# Antibody substitutions against a Pseudomonas acyl-CoA dehydrogenase family protein

The starting design was an antibody Fv, modelled against helices and adjoining loops of an acyl-CoA dehydrogenase family protein from Pseudomonas. Every structure and binding outcome here was computed, and none was measured.

Target sequence: MRLDKQRLLLATDGLSFAQRYFLNCRRSLQTTLFLGRARAVIETTVAYLKNTVRYDQQLIDMQHVQACIGEMYMALESSRTLVHYSLERQVRQESDVYWDAVASMAKYQAVEDVNKIALQALNLTGGWGYTESSGIGRAHRDFTALVAGADPQEKLKVDMGIRMVHDLDMMSRRSSKKES

Starting design: VH: EVQLQESGPSLVKPSQTLSLTCSVTGDSKKAGLISWIRKFPGNKLEYMGYILRRKRTKYHPSLKSRISITRDTSKNQYYLQLNSVTTEDTATYYCASNNAEVWGAGTTVTVSS VL: DIVLTQSPATLSVTPGDSVSLSCRASQSVYFFLHWYQQKSHESPRLLIKYADQKESGIPSRFSGSGSGTDFTLSINSVETEDFGMYFCQQNFEKPSTFGGGTKLEIK

The two are predicted to dock like this:
């Protein structure tokens, strides 16, 4: 009975793991596409600022503009790194306590970052950023749709919190049983 | 409104320095940067370089060793110097303001012996 | 350097015809593609900036479209004053470059 109970727990965890594995793969692929679009937004913004002169100075040379661009690049690279890490963990099929949280964190953070990048791009480019030819306004609209889409940002936070509390409870119960 | 007018010699001998002047009139504060662009026989356009009012310059890499773009703040004039010219430098030379939104009338320069 | 290829090199039309002029970039310039008109004995005149943004004072028969590598200047119902040279320019990447031009001429 105890051996059978442990095997049943592994089988149940295996089925749940497979479902989460598939979901996390889909999240990672979607996230990579959105980060690619955000990179194009940054490149478009920088090119515009290089070609726009105010008060004898190209906009790209102003310190506050450089700082905003820096924030956009750091956000992009941070999100790309987290996505890459989540894919590495899925390839290795790690099943430790927090393995599936990394994919959810990567998607959550990427959606936050691409929205921030698009908003900063609009602020830096002014009225030009709202033109169809810039592509920035369309990207911003598409990125805001990710907040409430198939994986709503609020749901990702709640699910991660519930999972973390559950996993910590299960670790505590295992430790108590071994000591007693 | 910004108006631009080029002036200088129409004929220059090989190995000499080509010197042109761009005079800016009207609302000169709106000129932003001043570019030099040339049109070769056969309708090929080349962007040569630019200067900002703060005198920062950028040159086409192929011209970098022999081009100089300068300005005189008191006269609202911008200058192009192209050293060691050859017959291949024969072209119509234009100055232009901001991303080529306003062009001067152009001046044709022939390089020949 | 980004090469811009304009086609056709010459386009012969009758006033009233509608035409399209092509500009293709050797790599993406996103929307940083601008169109100029140069009539005989005149300096170039900016028509369209950022692929599709018409300059002030440019007739409604002119329009631009495209992004990335493929761009089009369209003239609906060509008028006699439209004949001349048309150039595209990119300023996405230094050095800025121009296309070889399309000559629009009367048939």

Binder residues are marked heavy or light, and numbering runs sequentially along each chain.

The heavy chain covered a target loop: heavy L33 and L52 lay against target V53, heavy R53 and R54 met target D56, and heavy Y50 hydrogen-bonded to target Q58. Heavy N99 and light N91 both hydrogen-bonded to target N51. Light Y30, F32, Y50 and F92 set their rings against the target's helices.

## Round 1: heavy R56K

With heavy R56K in place, the binder was predicted to bind better. In CDR-H2, arginine had formed a salt bridge with target D61. Lysine kept it and added a hydrogen bond to target Q58, suggesting that its compact charged tip suited both partners. This variant became the baseline.

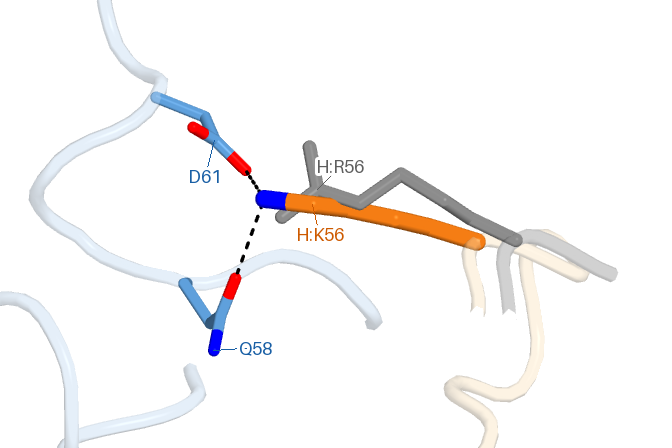
Heavy R56K beside target Q58 and D61, with the old side chain gray, the new one orange and target residues blue. Throughout, dashed lines are the polar contacts of just the one model drawn; only those that persist from model to model count as bonds in the text.

## Round 2: light F31N, Q53E and S96P

Given light F31N, Q53E and S96P, predicted binding rose. In CDR-L1, light F31 had rested against target S133 and S134, whereas asparagine hydrogen-bonded to the side chain and backbone of S133. Light E53 in CDR-L2 kept a hydrogen bond to target S133 but lost T131. Light position 96 made no lasting contact before or after. No single substitution could be credited, and all three were carried forward.

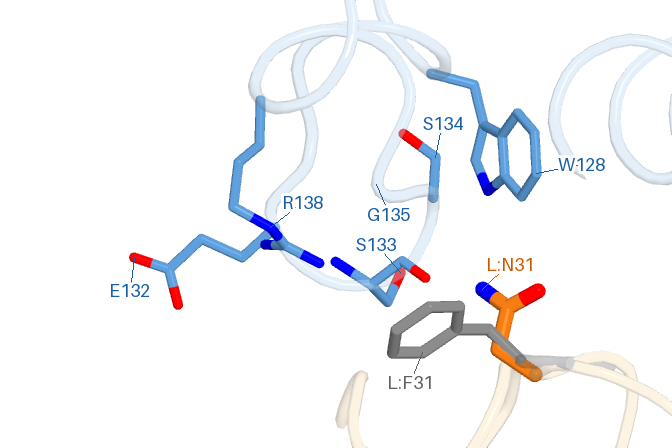
Light F31N with target W128, E132, S133, S134, G135 and R138.

## Round 3: heavy G32N and K56D, light F32D

The variant with heavy G32N, heavy K56D and light F32D was predicted to bind far less tightly than the baseline, and it sat differently. Heavy N32 gained contacts along the target loop, but heavy D56 lost the bonds to target Q58 and D61. Light F32 had nestled among target T44, A47, Y48 and W128, while aspartate only grazed target R54. Charge reversal and loss of the ring were both plausible causes.

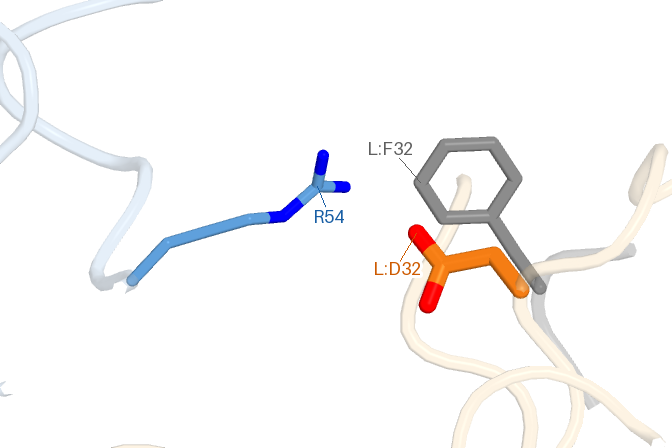
Light F32D near target R54, with the old binder laid onto the new pose.

## Round 4: light Y30H

The computed outcome for light Y30H was a wash. Like tyrosine, histidine in CDR-L1 lay against target A40 and E43 and hydrogen-bonded to E43, so either polar ring seemed adequate. Contacts around target S133 shifted, and the baseline kept tyrosine.

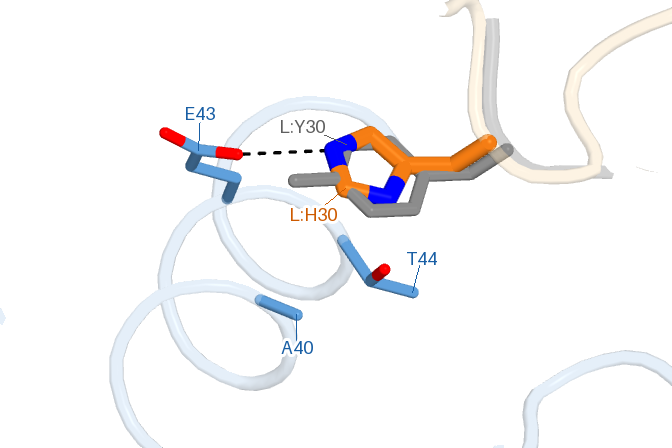
Light Y30H with target A40, E43 and T44.

## Round 5: light N31Y, Y50I and F92Y

The light N31Y, Y50I and F92Y variant was expected to bind far less strongly than the baseline. Previously, light N31 had bonded to target S133, light Y50 had leaned on target Y48 and W128, and light F92 had covered target E43 and A47. The variant could not be placed reliably, so no new contacts were available to explain the loss.

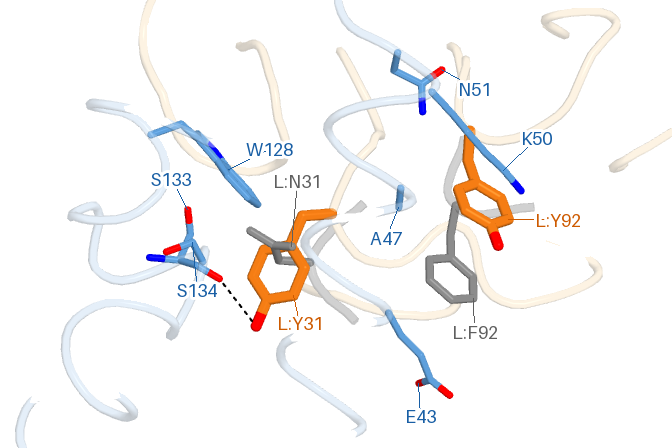
Light N31Y and F92Y with target E43, A47, K50, N51, W128, S133 and S134.

## Round 6: heavy N99L, light F92G

With heavy N99L and light F92G, the binder was predicted to bind much worse, and no dependable arrangement emerged. Leucine in CDR-H3 lacked the amide suited to bonding with the backbone of target N51, while glycine in CDR-L3 removed the ring over target E43 and A47. Either could have mattered.

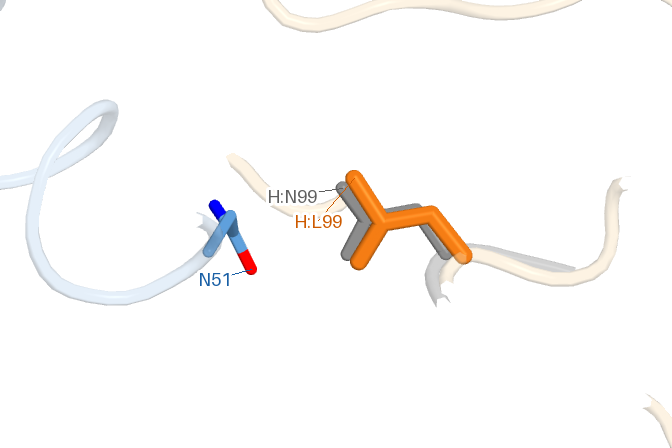
Heavy N99L near target N51, with the variant laid onto the earlier design's pose.

## Round 7: heavy L33F

Given heavy L33F, modelled binding dropped. Phenylalanine in CDR-H1 still touched target V53, but heavy L52 lost its contact there. Hydrogen bonds from heavy K56 to target Q58 and from light N31 to the target S133 side chain also disappeared. The larger ring may have crowded its neighbours, and leucine stayed.

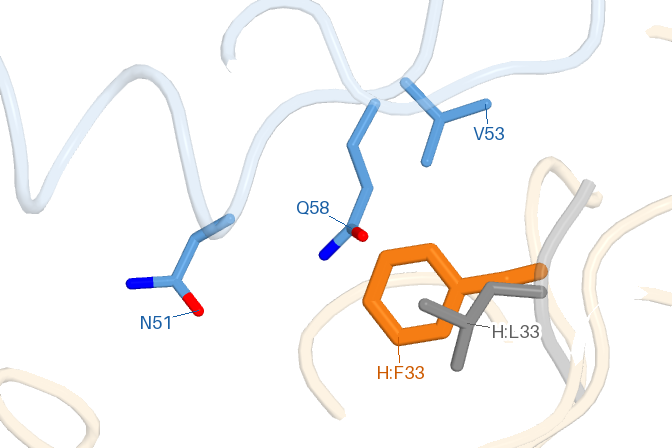
Heavy L33F with target N51, V53 and Q58.

## Round 8: heavy L33F, light Y50R

The heavy L33F and light Y50R variant was predicted to bind far less tightly than the baseline. The heavy-chain losses of round 7 recurred. In CDR-L2, arginine reached target W128 but gave up Y48, although light N91 gained a hydrogen bond to target N51. Because heavy L33F alone had cost less, light Y50R probably added harm, perhaps by covering the aromatic patch less fully.

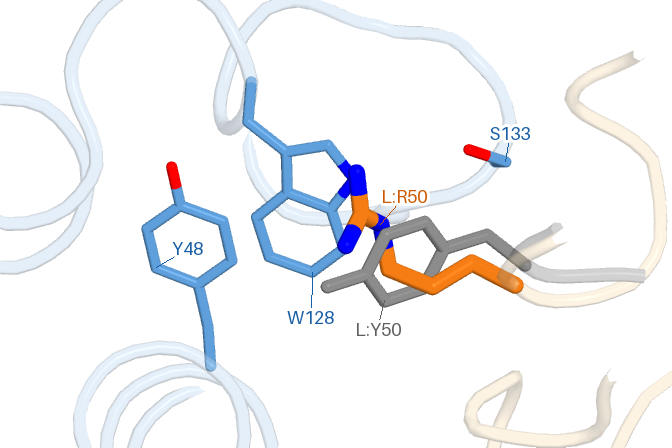
Light Y50R with target Y48, W128 and S133.

## Round 9: light N31D

Against the baseline, the computed outcome for light N31D was a loss. Aspartate remained against target S133 without asparagine's hydrogen bonds. The two side chains are similar in size, so a likely cost was placing a negative charge at the interface with no bonding partner.

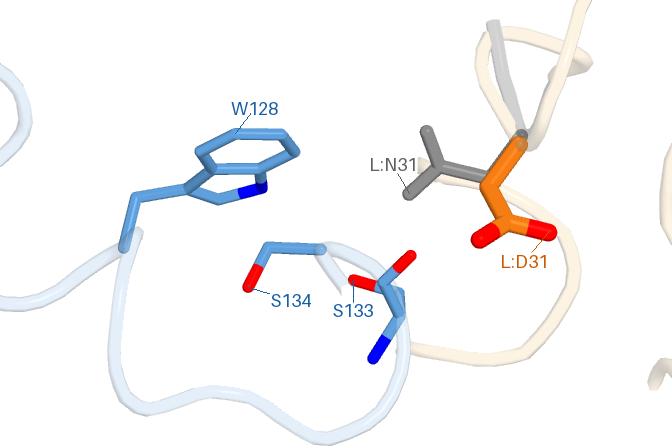
Light N31D with target W128, S133 and S134.

## Round 10: light F92Q

The light F92Q variant was expected to bind far less strongly than the baseline, and its position on the target was uncertain. Made alone, this substitution showed that light F92 mattered to the prediction. A flat, nonpolar ring presumably covered target A47 and the carbon stem of E43 better than a flexible amide could.

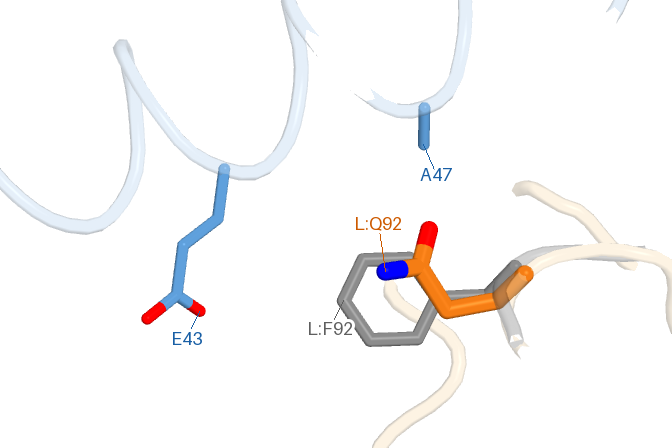
Light F92Q near target E43 and A47, with the variant laid onto the earlier design's pose.

## Round 11: heavy R54M, light Y30W

With heavy R54M and light Y30W, the binder was predicted to bind much worse, and no trustworthy complex resulted. Heavy R54 had lain along target D56 and Q57, hydrogen-bonding to Q57, while light Y30 had bonded to target E43. Methionine's lack of charge or tryptophan's bulk might have been responsible, but the two were not separated.

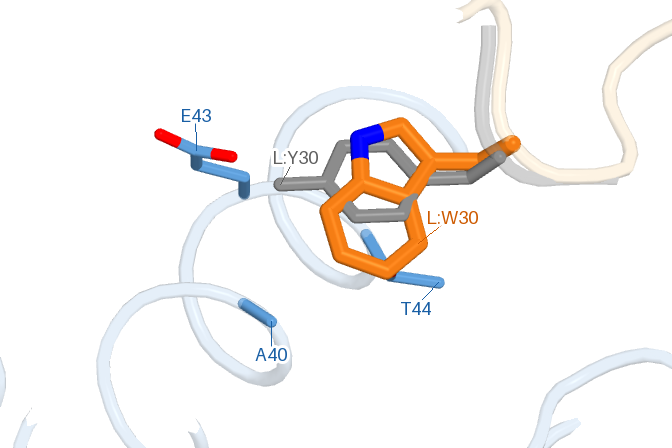
Light Y30W with target A40, E43 and T44.

## Round 12: heavy K55G, light N31G

Given heavy K55G and light N31G, predicted binding rose. Heavy position 55 in CDR-H2 had no persistent target contact in either form. Light G31 merely brushed target S133, giving up the hydrogen bonds, and heavy R53 lost its salt bridge to target D56. The contacts did not explain the gain, though glycine may have eased strain in either loop. Both substitutions entered the baseline.

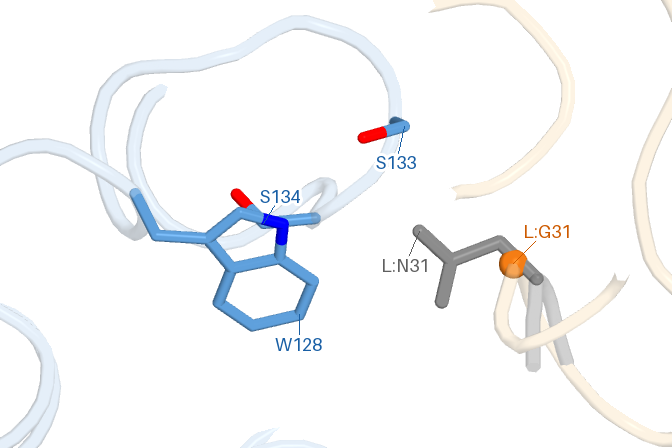
Light N31G with target W128, S133 and S134.

## Round 13: heavy G32R and L52P, light Y50F

The variant with heavy G32R, heavy L52P and light Y50F was predicted to bind less tightly than the new baseline. Heavy R32 settled against target V53 and D56, heavy R53 regained its salt bridge, and light F50 retained target Y48 and W128. However, proline gave up leucine's contacts with target V53 and Q58, and heavy K56 lost its bonds to target Q58 and D61. A disturbed CDR-H2 was one possible explanation.

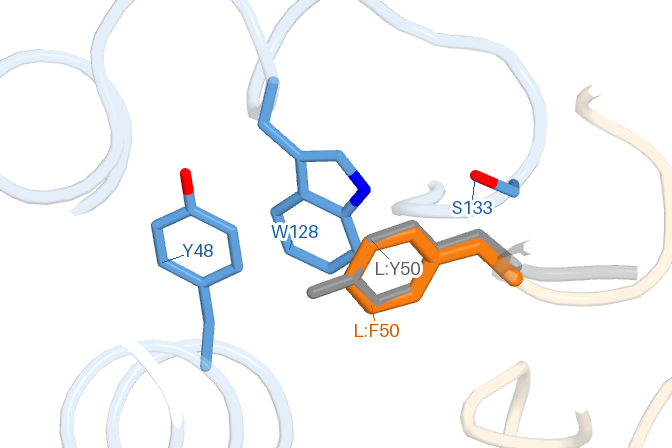
Light Y50F with target Y48, W128 and S133.

## Round 14: heavy R54N, light E53Q

The computed outcome for heavy R54N with light E53Q was roughly even. Heavy N54 traded contact with target Q57 for hydrogen bonds to the backbone of target D56. Light Q53 kept the bonds that glutamate by then made to target T131 and S133, and also rested against T131. Heavy Y50 lost its close fit against target Q58. Gains and losses apparently balanced, and neither substitution was kept.

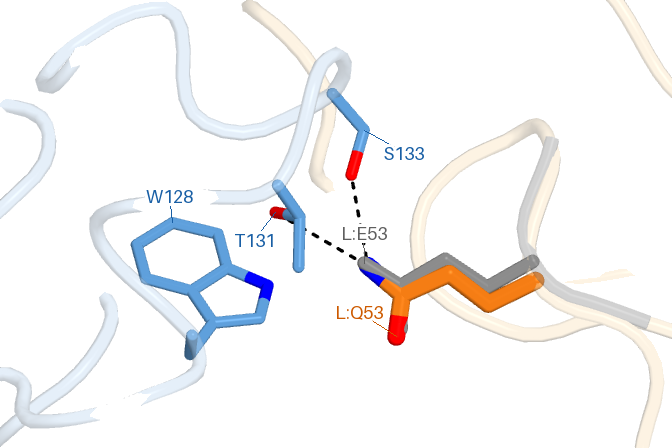
Light E53Q with target W128, T131 and S133.

## Round 15: heavy N99T, light Y50S and F92Y

The variant with heavy N99T, light Y50S and light F92Y was expected to bind far less strongly than the baseline. It shortened the side chain facing target N51, removed the ring beside target Y48 and W128, and added a hydroxyl to the ring over target A47. With no reliable placement, the cause remained unresolved.

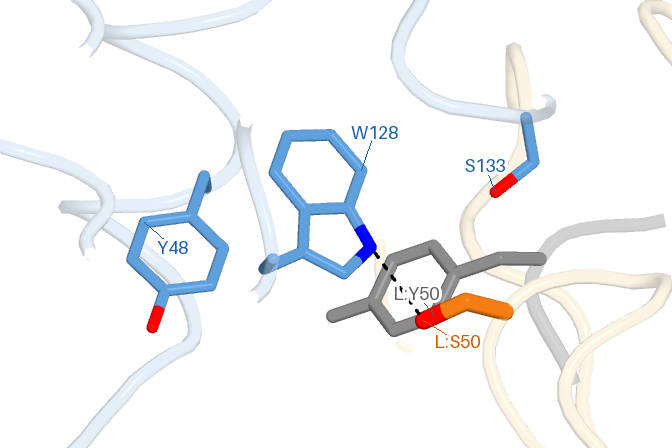
Light Y50S with target Y48, W128 and S133.

## The resulting design

The best design was the baseline from round 12: VH: EVQLQESGPSLVKPSQTLSLTCSVTGDSKKAGLISWIRKFPGNKLEYMGYILRRGKTKYHPSLKSRISITRDTSKNQYYLQLNSVTTEDTATYYCASNNAEVWGAGTTVTVSS VL: DIVLTQSPATLSVTPGDSVSLSCRASQSVYGFLHWYQQKSHESPRLLIKYADEKESGIPSRFSGSGSGTDFTLSINSVETEDFGMYFCQQNFEKPPTFGGGTKLEIK

It differed from the start by heavy K55G and R56K and light F31G, Q53E and S96P. Its predicted binding was far better than the starting design's, with moderate confidence in the modelled interface.

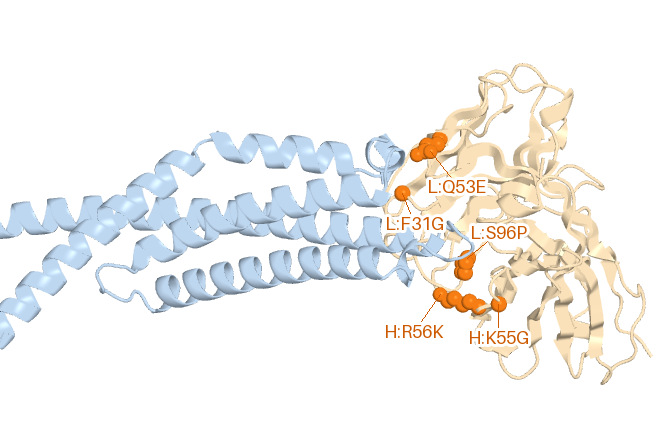
The whole final complex, with the target pale blue, the binder pale orange and side chains that differ from the start as orange spheres.

## What this target wanted from a binder

On the target's helices, the predictions favored aromatic side chains: light F92 over target E43 and A47, and light F32 and Y50 against target Y48 and W128. Only light F92 was tested alone, but every variant that removed one of these rings fared far worse. Light position 30 accepted tyrosine or histidine, each hydrogen-bonding to target E43.

Around the target loop, the predictions favored leucine over phenylalanine at heavy 33 beside target V53, and lysine at heavy 56 to reach target Q58 and D61. The best design also kept heavy L52 against target V53 and the amides of heavy N99 and light N91 at target N51, although their separate contributions were not established.

Near target S133, glutamate or glutamine appeared workable at light 53, and glycine sufficed at light 31. The clearest choices to avoid were aspartate at light 31, a bulky ring at heavy 33, and small or polar non-aromatic replacements for the rings at light 32, 50 and 92.